The target is a SWIM zinc finger family protein from Selenomonadaceae, possibly a single domain of it: MRKVYQVTGSHGTPYEVVLTDEDGVLRAHCTCPAGSFGTLCKHVLRIIGENQEAYQALKQHGLSDYYDQFLTKNAEAEKLKREAAIYKKNLARKLLG

The starting nanobody, numbered sequentially along its chain: QVQLVESGGGLVQAGGSLRLSCAASGFTSSIKTMGWYRQAPGKEREFVAAINLFIGATYYADSVKGRFTISRDNAKNTVYLQMNSLKPEDTAVYYCAVATEFGFLGEGDFDYWGQGTQVTVSS

A model of the two together, with the target as the first chain:
Amino acid sequence: MRKVYQVTGSHGTPYEVVLTDEDGVLRAHCTCPAGSFGTLCKHVLRIIGENQEAYQALKQHGLSDYYDQFLTKNAEAEKLKREAAIYKKNLARKLLG
Amino acid sequence: QVQLVESGGGLVQAGGSLRLSCAASGFTSSIKTMGWYRQAPGKEREFVAAINLFIGATYYADSVKGRFTISRDNAKNTVYLQMNSLKPEDTAVYYCAVATEFGFLGEGDFDYWGQGTQVTVSS
């Protein structure tokens, strides 16, 4: 099985996300620069969140928990980042005055 | 005009339950994700739960997993947060949030926010 999704990069550049399922092994590839160097790019992650078919493919291969946990942990980490930024801002007020 | 209306907040004893509702109206773009954030006094706003309306996946912060359940009304742009086994540390203003673009559940991925509803859990 092979599915191709069209995606648009930040500056309107067209890219493709390709999902393949061969011998029970699900693979994803994106033609963007990050995908070309073997990185799991935001375009693949976006396609999974936009397409029930793609998400179900992950689920059928036992991979949807990794995707879901990434999103959850990304959401939870934002509070800690904001707290760190507040401490840095307060330090800057004292040191750069 | 875009509106998010939260309801269902209030005062409850520890161990009790509340159900929050968020009704979304006036959107011209499709709603992709709806969620809940909360902010306790003197703390940063934090993620609670979200639902992706396209793929049906639900997401929960570890602190609420197993106690809170997010759900949607299939006929409406309304989401609910069922909060069971409430603890004093759940005391916060709870905000409904909407994303009209797919993102990664960061605060910046949500472009519309409700006014918030107070939940107070007494010991």
């Amino acid at each position: 099985m092979r599915k191709v999704y069209q995606v648009t990069g930040s500056h309107g550049t067209p890219y493709e996300v390709v999902l393949t399922d061969e011998d029970g092994v699900l693979r994803a590839h994106c033609t963007c620069p990050a995908g070309s160097f073997g990185t799991l790019c935001k375009h693949v992650l976006r396609i999974i969140g936009e397409n029930q078919e793609a998400y179900q493919a992950l689920k059928q291969h036992g991979l949807s928990d990794y995707y879901d946990q990434f999103l959850t942990k990304n959401a939870e980490a934002e509070k800690l980042k904001r707290e760190a930024a507040i401490y840095k801002k307060n330090l800057a007020r004292k040191l750069l005055g | 005009q875009v509106q998010l209306v939260e309801s269902g907040g209030g005062l409850v004893q520890a161990g009790g339950s509340l159900r929050l509702s968020c009704a979304a109206s006036g959107f011209t773009s499709s709603i992709k994700t709806m969620g809940w954030y909360r902010q306790a006094p003197g703390k940063e706003r934090e993620f609670v739960a979200a639902i992706n309306l396209f793929i049906g996946a639900t997401y929960y912060a570890d602190s609420v997993k197993g106690r809170f359940t997010i759900s949607r009304d299939n006929a409406k742009n309304t989401v609910y947060l069922q909060m069971n086994s409430l603890k004093p540390e759940d005391t916060a203003v709870y905000y409904c949030a909407v994303a009209t673009e797919f993102g990664f559940l960061g605060e910046g991925d949500f472009d519309y926010w409700g006014q918030g509803t107070q939940v107070t859990v007494s010991s």

All structures and outcomes here were computed, and none was measured in a laboratory.

The first candidate was F104P, in the binder's CDR3, where Phe104 lay against the target's Lys42, Leu45, Phe70 and Leu71 and made a backbone hydrogen bond to its Asn74. Computed binding was essentially unchanged, and the starting nanobody remained the working design. Proline kept only the Phe70 contact and that bond, while binder Glu107 lost its backbone bond to target Glu78. The large ring therefore seemed dispensable.

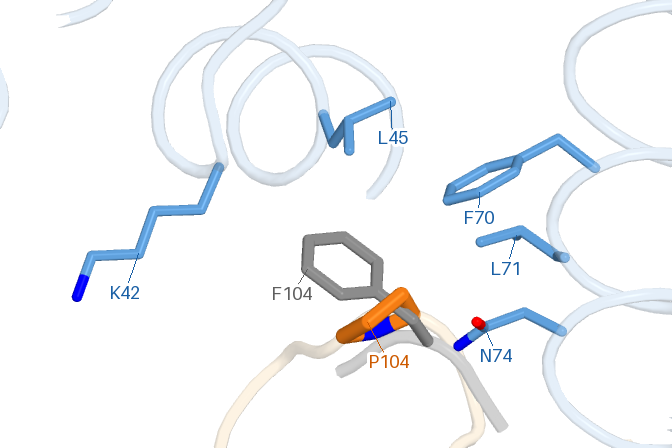
F104P, with the old side chain in gray, the new one in orange, and target Lys42, Leu45, Phe70, Leu71 and Asn74 in blue. Throughout, dashed lines are the polar contacts of just the one model drawn; only those that persist from model to model count as bonds in the text.

Next came I55G+G103L+G106R. Ile55, in CDR2, rested on target Gly49 and Tyr55; in CDR3, Gly103 grazed target Leu71, and Gly106 grazed target Asn74 and Glu78. Computed binding went down sharply, leaving no reliable pose. Lost hydrophobic contact or crowding at the former glycines could have been responsible.

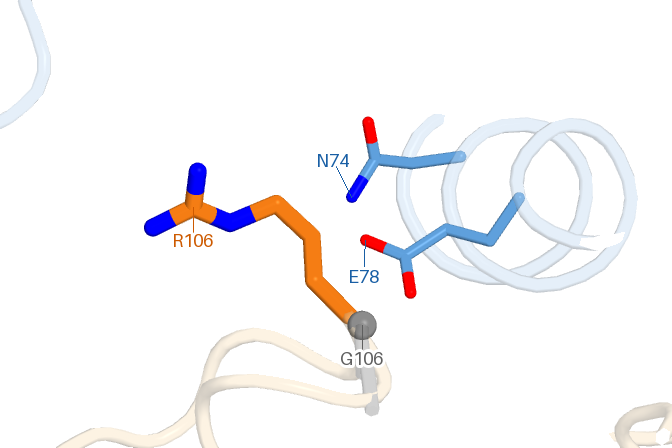
G106R, overlaid on the earlier pose, near target Asn74 and Glu78.

I55S on its own replaced the side chain covering target Gly49 and Tyr55. It was a far poorer predicted binder and could not be placed with confidence. A small polar serine probably could not cover the flat surface offered by a glycine and an aromatic ring.

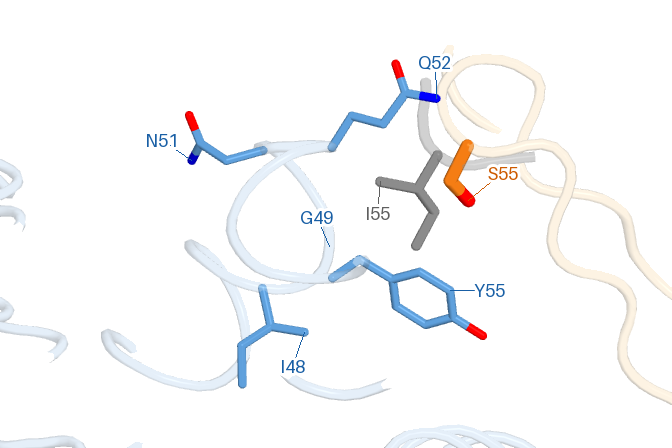
I55S beside target Gly49, Gln52 and Tyr55.

F102L+G103E+L105Y altered CDR3, where Phe102 leaned on target Arg46, Gly49 and Glu50, Gly103 skirted target Leu71, and Leu105 pressed against that same leucine. The calculation strongly disfavored it and settled on no clear arrangement. Polar groups beside the leucine may have been costly, though the changes could not be separated.

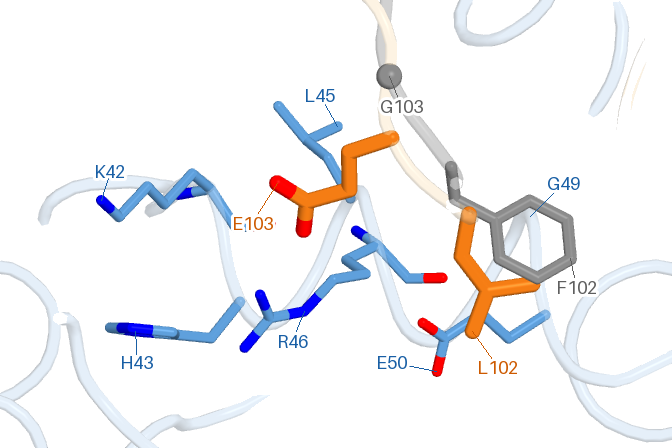
F102L and G103E, overlaid on the earlier pose, near target Leu45, Arg46, Gly49 and Glu50.

In F54E+Y59F+F104A, CDR2's Phe54 had brushed target Gly49, Glu50 and Gln52, its Tyr59 had lain on target Asp68 and Leu71, and Phe104 had covered the patch around target Phe70. This candidate came out far behind in the prediction, with its position uncertain. Repulsion between the new glutamate and target Glu50 was one possible cause.

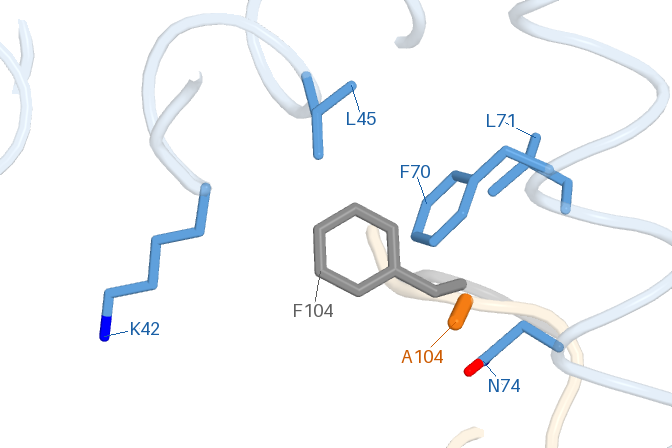
F104A, overlaid on the earlier pose, near target Leu45, Phe70 and Leu71.

A57G+Y59I+F102L changed Ala57, a CDR2 contact with target Tyr55, along with Tyr59 over target Asp68 and Leu71 and Phe102 over target Arg46, Gly49 and Glu50. It was expected to reduce affinity greatly, and no dependable complex emerged. Every side chain shrank, which may have thinned the packing too widely.

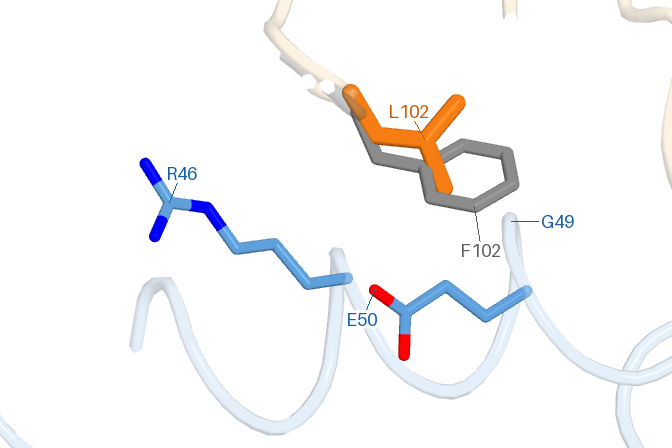
F102L beside target Arg46, Gly49 and Glu50.

I55S+L105F+E107D involved Ile55 on target Gly49 and Tyr55 and Leu105 on target Leu71. It also shortened CDR3's Glu107, which formed a salt bridge with target Arg82 and a backbone bond to the like-charged target Glu78. Computed binding fell steeply, without a credible pose. Serine had done as much alone, so little could be learned about its companions.

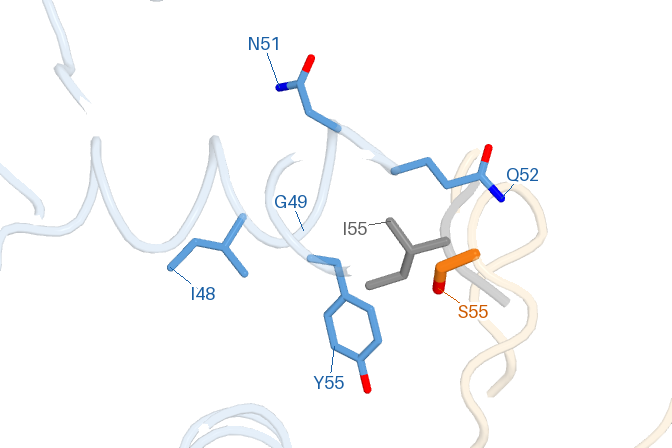
I55S near target Gly49 and Tyr55.

I55L+F104Y made conservative swaps at Ile55, on target Gly49 and Tyr55, and Phe104, on the patch around target Phe70. The result was a poorer predicted binder. Tyr104 kept the old contacts and Leu55 added target Gln52, but binder Ala57 came away from target Tyr55. Either altered branching at 55 or a hydroxyl in hydrophobic surroundings might have explained the decline.

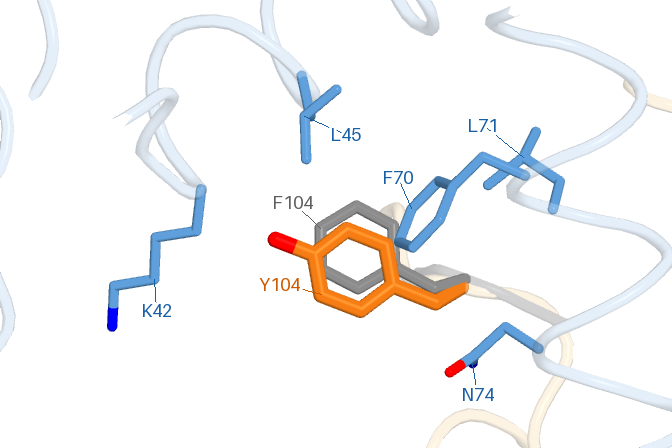
F104Y among target Lys42, Leu45, Phe70, Leu71 and Asn74.

Y59H+G106L+E107D replaced the tyrosine on target Asp68 and Leu71, the glycine near target Asn74 and Glu78, and the glutamate paired with target Arg82. It fell well behind in the prediction, and its placement was unresolved. A smaller ring, a bulky leucine in polar surroundings and a shorter acid were all plausible liabilities.

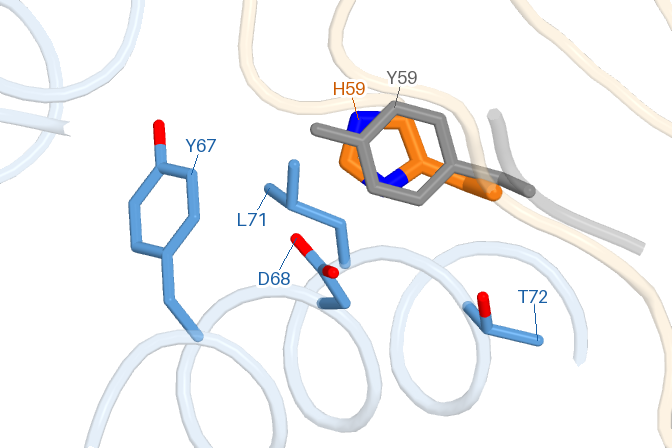
Y59H beside target Asp68 and Leu71.

Y59V+G103A+E107L changed Tyr59 and Gly103, both beside target Leu71, and Glu107, the partner of target Arg82. The calculation heavily disfavored it, yielding no trustworthy pose. Leucine cannot form a salt bridge and valine lacks tyrosine's reach, but neither effect was isolated.

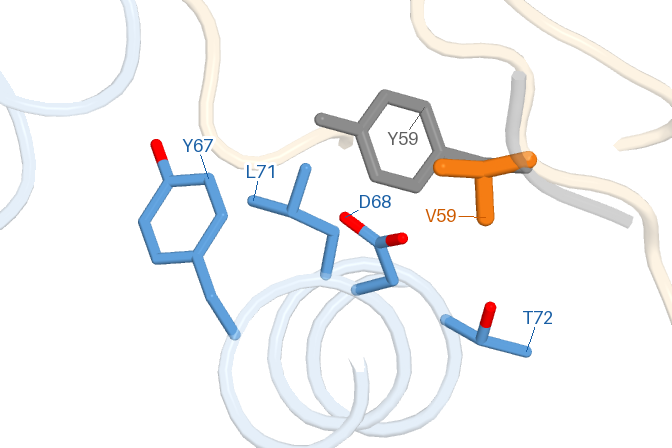
Y59V near target Asp68 and Leu71.

T33L+I55S+G108E combined changes at CDR1's Thr33, which had no consistent target contact, Ile55 on target Gly49 and Tyr55, and CDR3's Gly108, just within reach of target Glu78. Predicted affinity dropped a long way, and the binder found no convincing position. Ser55 could have accounted for this by itself.

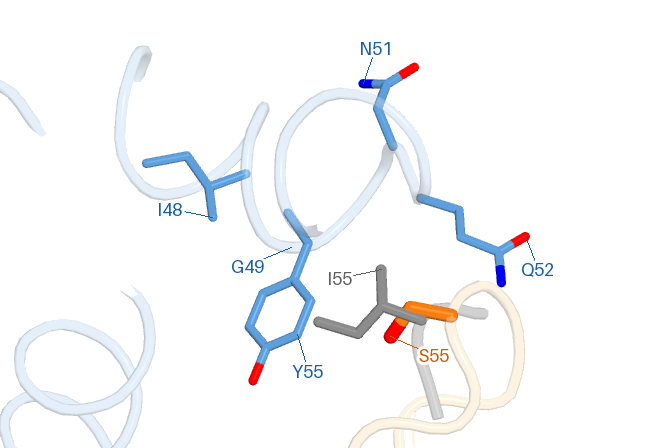
I55S with target Gly49, Gln52 and Tyr55.

F104M+G106N exchanged the ring on target Lys42, Leu45, Phe70 and Leu71 and the glycine skimming target Asn74 and Glu78. Computed binding went up, and this became the working design. Met104 let go of Lys42 but kept the hydrophobic contacts and backbone bond, Asn106 hydrogen-bonded to target Asn74, and binder Leu105 gained target Ala75. A flexible hydrophobic chain and a compact amide apparently suited these neighboring surfaces, though their shares were unknown.

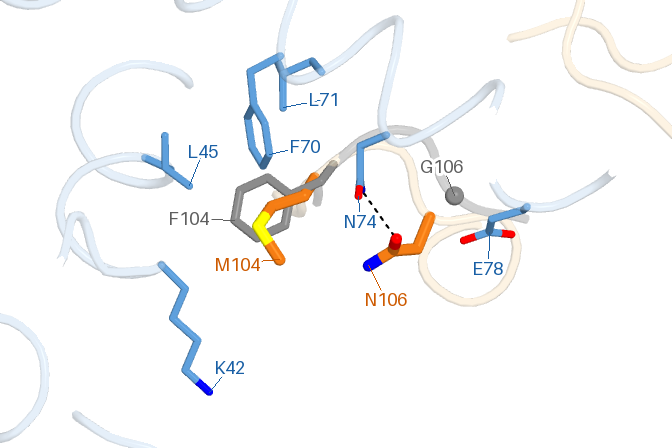
F104M and G106N with target Leu45, Phe70, Leu71, Asn74 and Glu78.

I55S was then tried in this background, again replacing the isoleucine on target Gly49 and Tyr55. It came out far behind the working design in the prediction. A pose survived, but serine merely brushed target Gln52; binder Met104 lost target Leu71, while binder Asn106 gained target Glu78. The revised CDR3 evidently could not compensate for the missing hydrophobic cover.

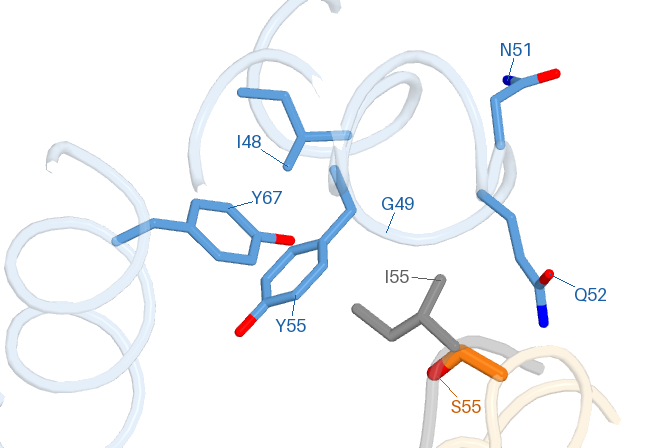
I55S near target Gly49, Gln52, Tyr55 and Tyr67.

F102V shrank the side chain lying on target Arg46, Gly49 and Glu50. It was expected to enhance affinity and was carried forward. Valine kept those contacts and added a backbone hydrogen bond to Glu50. Binder Glu101 gained a salt bridge with target Arg46, and binder Asn106 and Glu107 settled against target Glu78. The compact side chain may have let the loop sit closer; leucine had been tried here only alongside other changes.

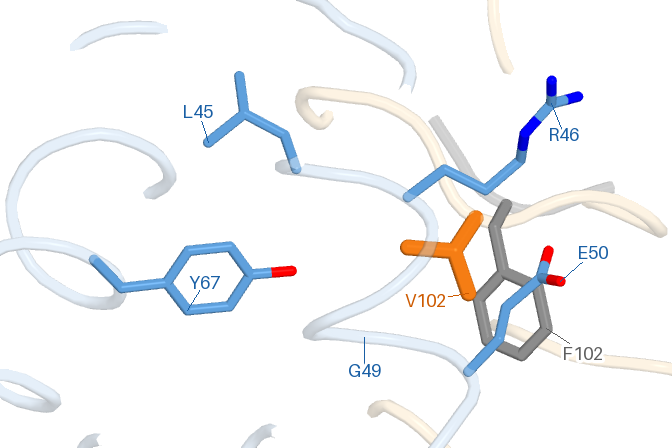
F102V beside target Arg46, Gly49 and Glu50.

T33I+F54I+L105F changed Thr33, still without a steady partner, Phe54 at the edge of target Gly49, Glu50 and Gln52, and Leu105 on target Leu71 and Ala75. The calculation favored it, making it the working design. Ile54 packed against Glu50, Phe105 kept leucine's partners, Ile33 made no lasting contact, and binder Met104 lost target Leu71. A closer fit at 54 or broader cover at 105 may have helped, but the contacts did not single out a cause.

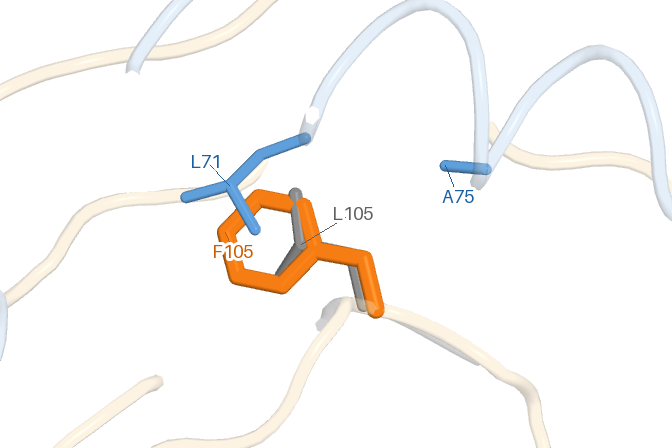
L105F against target Leu71 and Ala75.

Y59D replaced a tyrosine that by now hydrogen-bonded to target Asp68 while lying against it and target Leu71. Computed binding went down drastically, and no reliable pose remained. Aspartate probably sacrificed both the packing and the bond while placing negative charge beside Asp68.

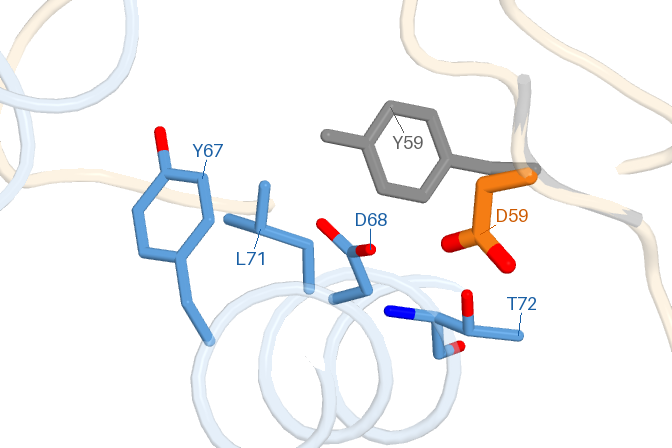
Y59D, overlaid on the earlier pose, near target Asp68 and Leu71.

The best design carried T33I+F54I+F102V+F104M+L105F+G106N and was a far better predicted binder than the start, with a confidently modelled interface: QVQLVESGGGLVQAGGSLRLSCAASGFTSSIKIMGWYRQAPGKEREFVAAINLIIGATYYADSVKGRFTISRDNAKNTVYLQMNSLKPEDTAVYYCAVATEVGMFNEGDFDYWGQGTQVTVSS

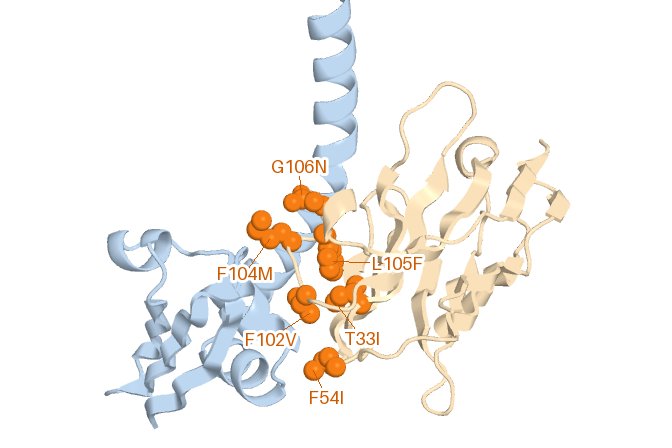
The final complex, with the target in pale blue, the binder in pale orange and the changed side chains as orange spheres.

Against this largely helical site, the predictions favor keeping binder Ile55 over target Gly49 and Tyr55, and Tyr59 against target Asp68 and Leu71. In CDR3 they favor compact valine at 102, allowing bonds to target Glu50 and Arg46. As combinations, they favor Met104 on target Leu45 and Phe70 with Asn106 bonding to target Asn74, and Phe105 on target Leu71 and Ala75 with Ile54 on target Glu50 and the noncontacting Ile33.

Binder acids complete the modelled interface: Glu101 and Glu107 pair with target Arg46 and Arg82, and framework Glu46 and Asp62 with target Lys79 and Lys73, although none was tested alone. The clearest things to avoid are serine at 55 and aspartate at 59. Replacing Gly103 or Glu107, or putting arginine or leucine at 106, also accompanied large predicted losses, but only in combinations that left the cause uncertain.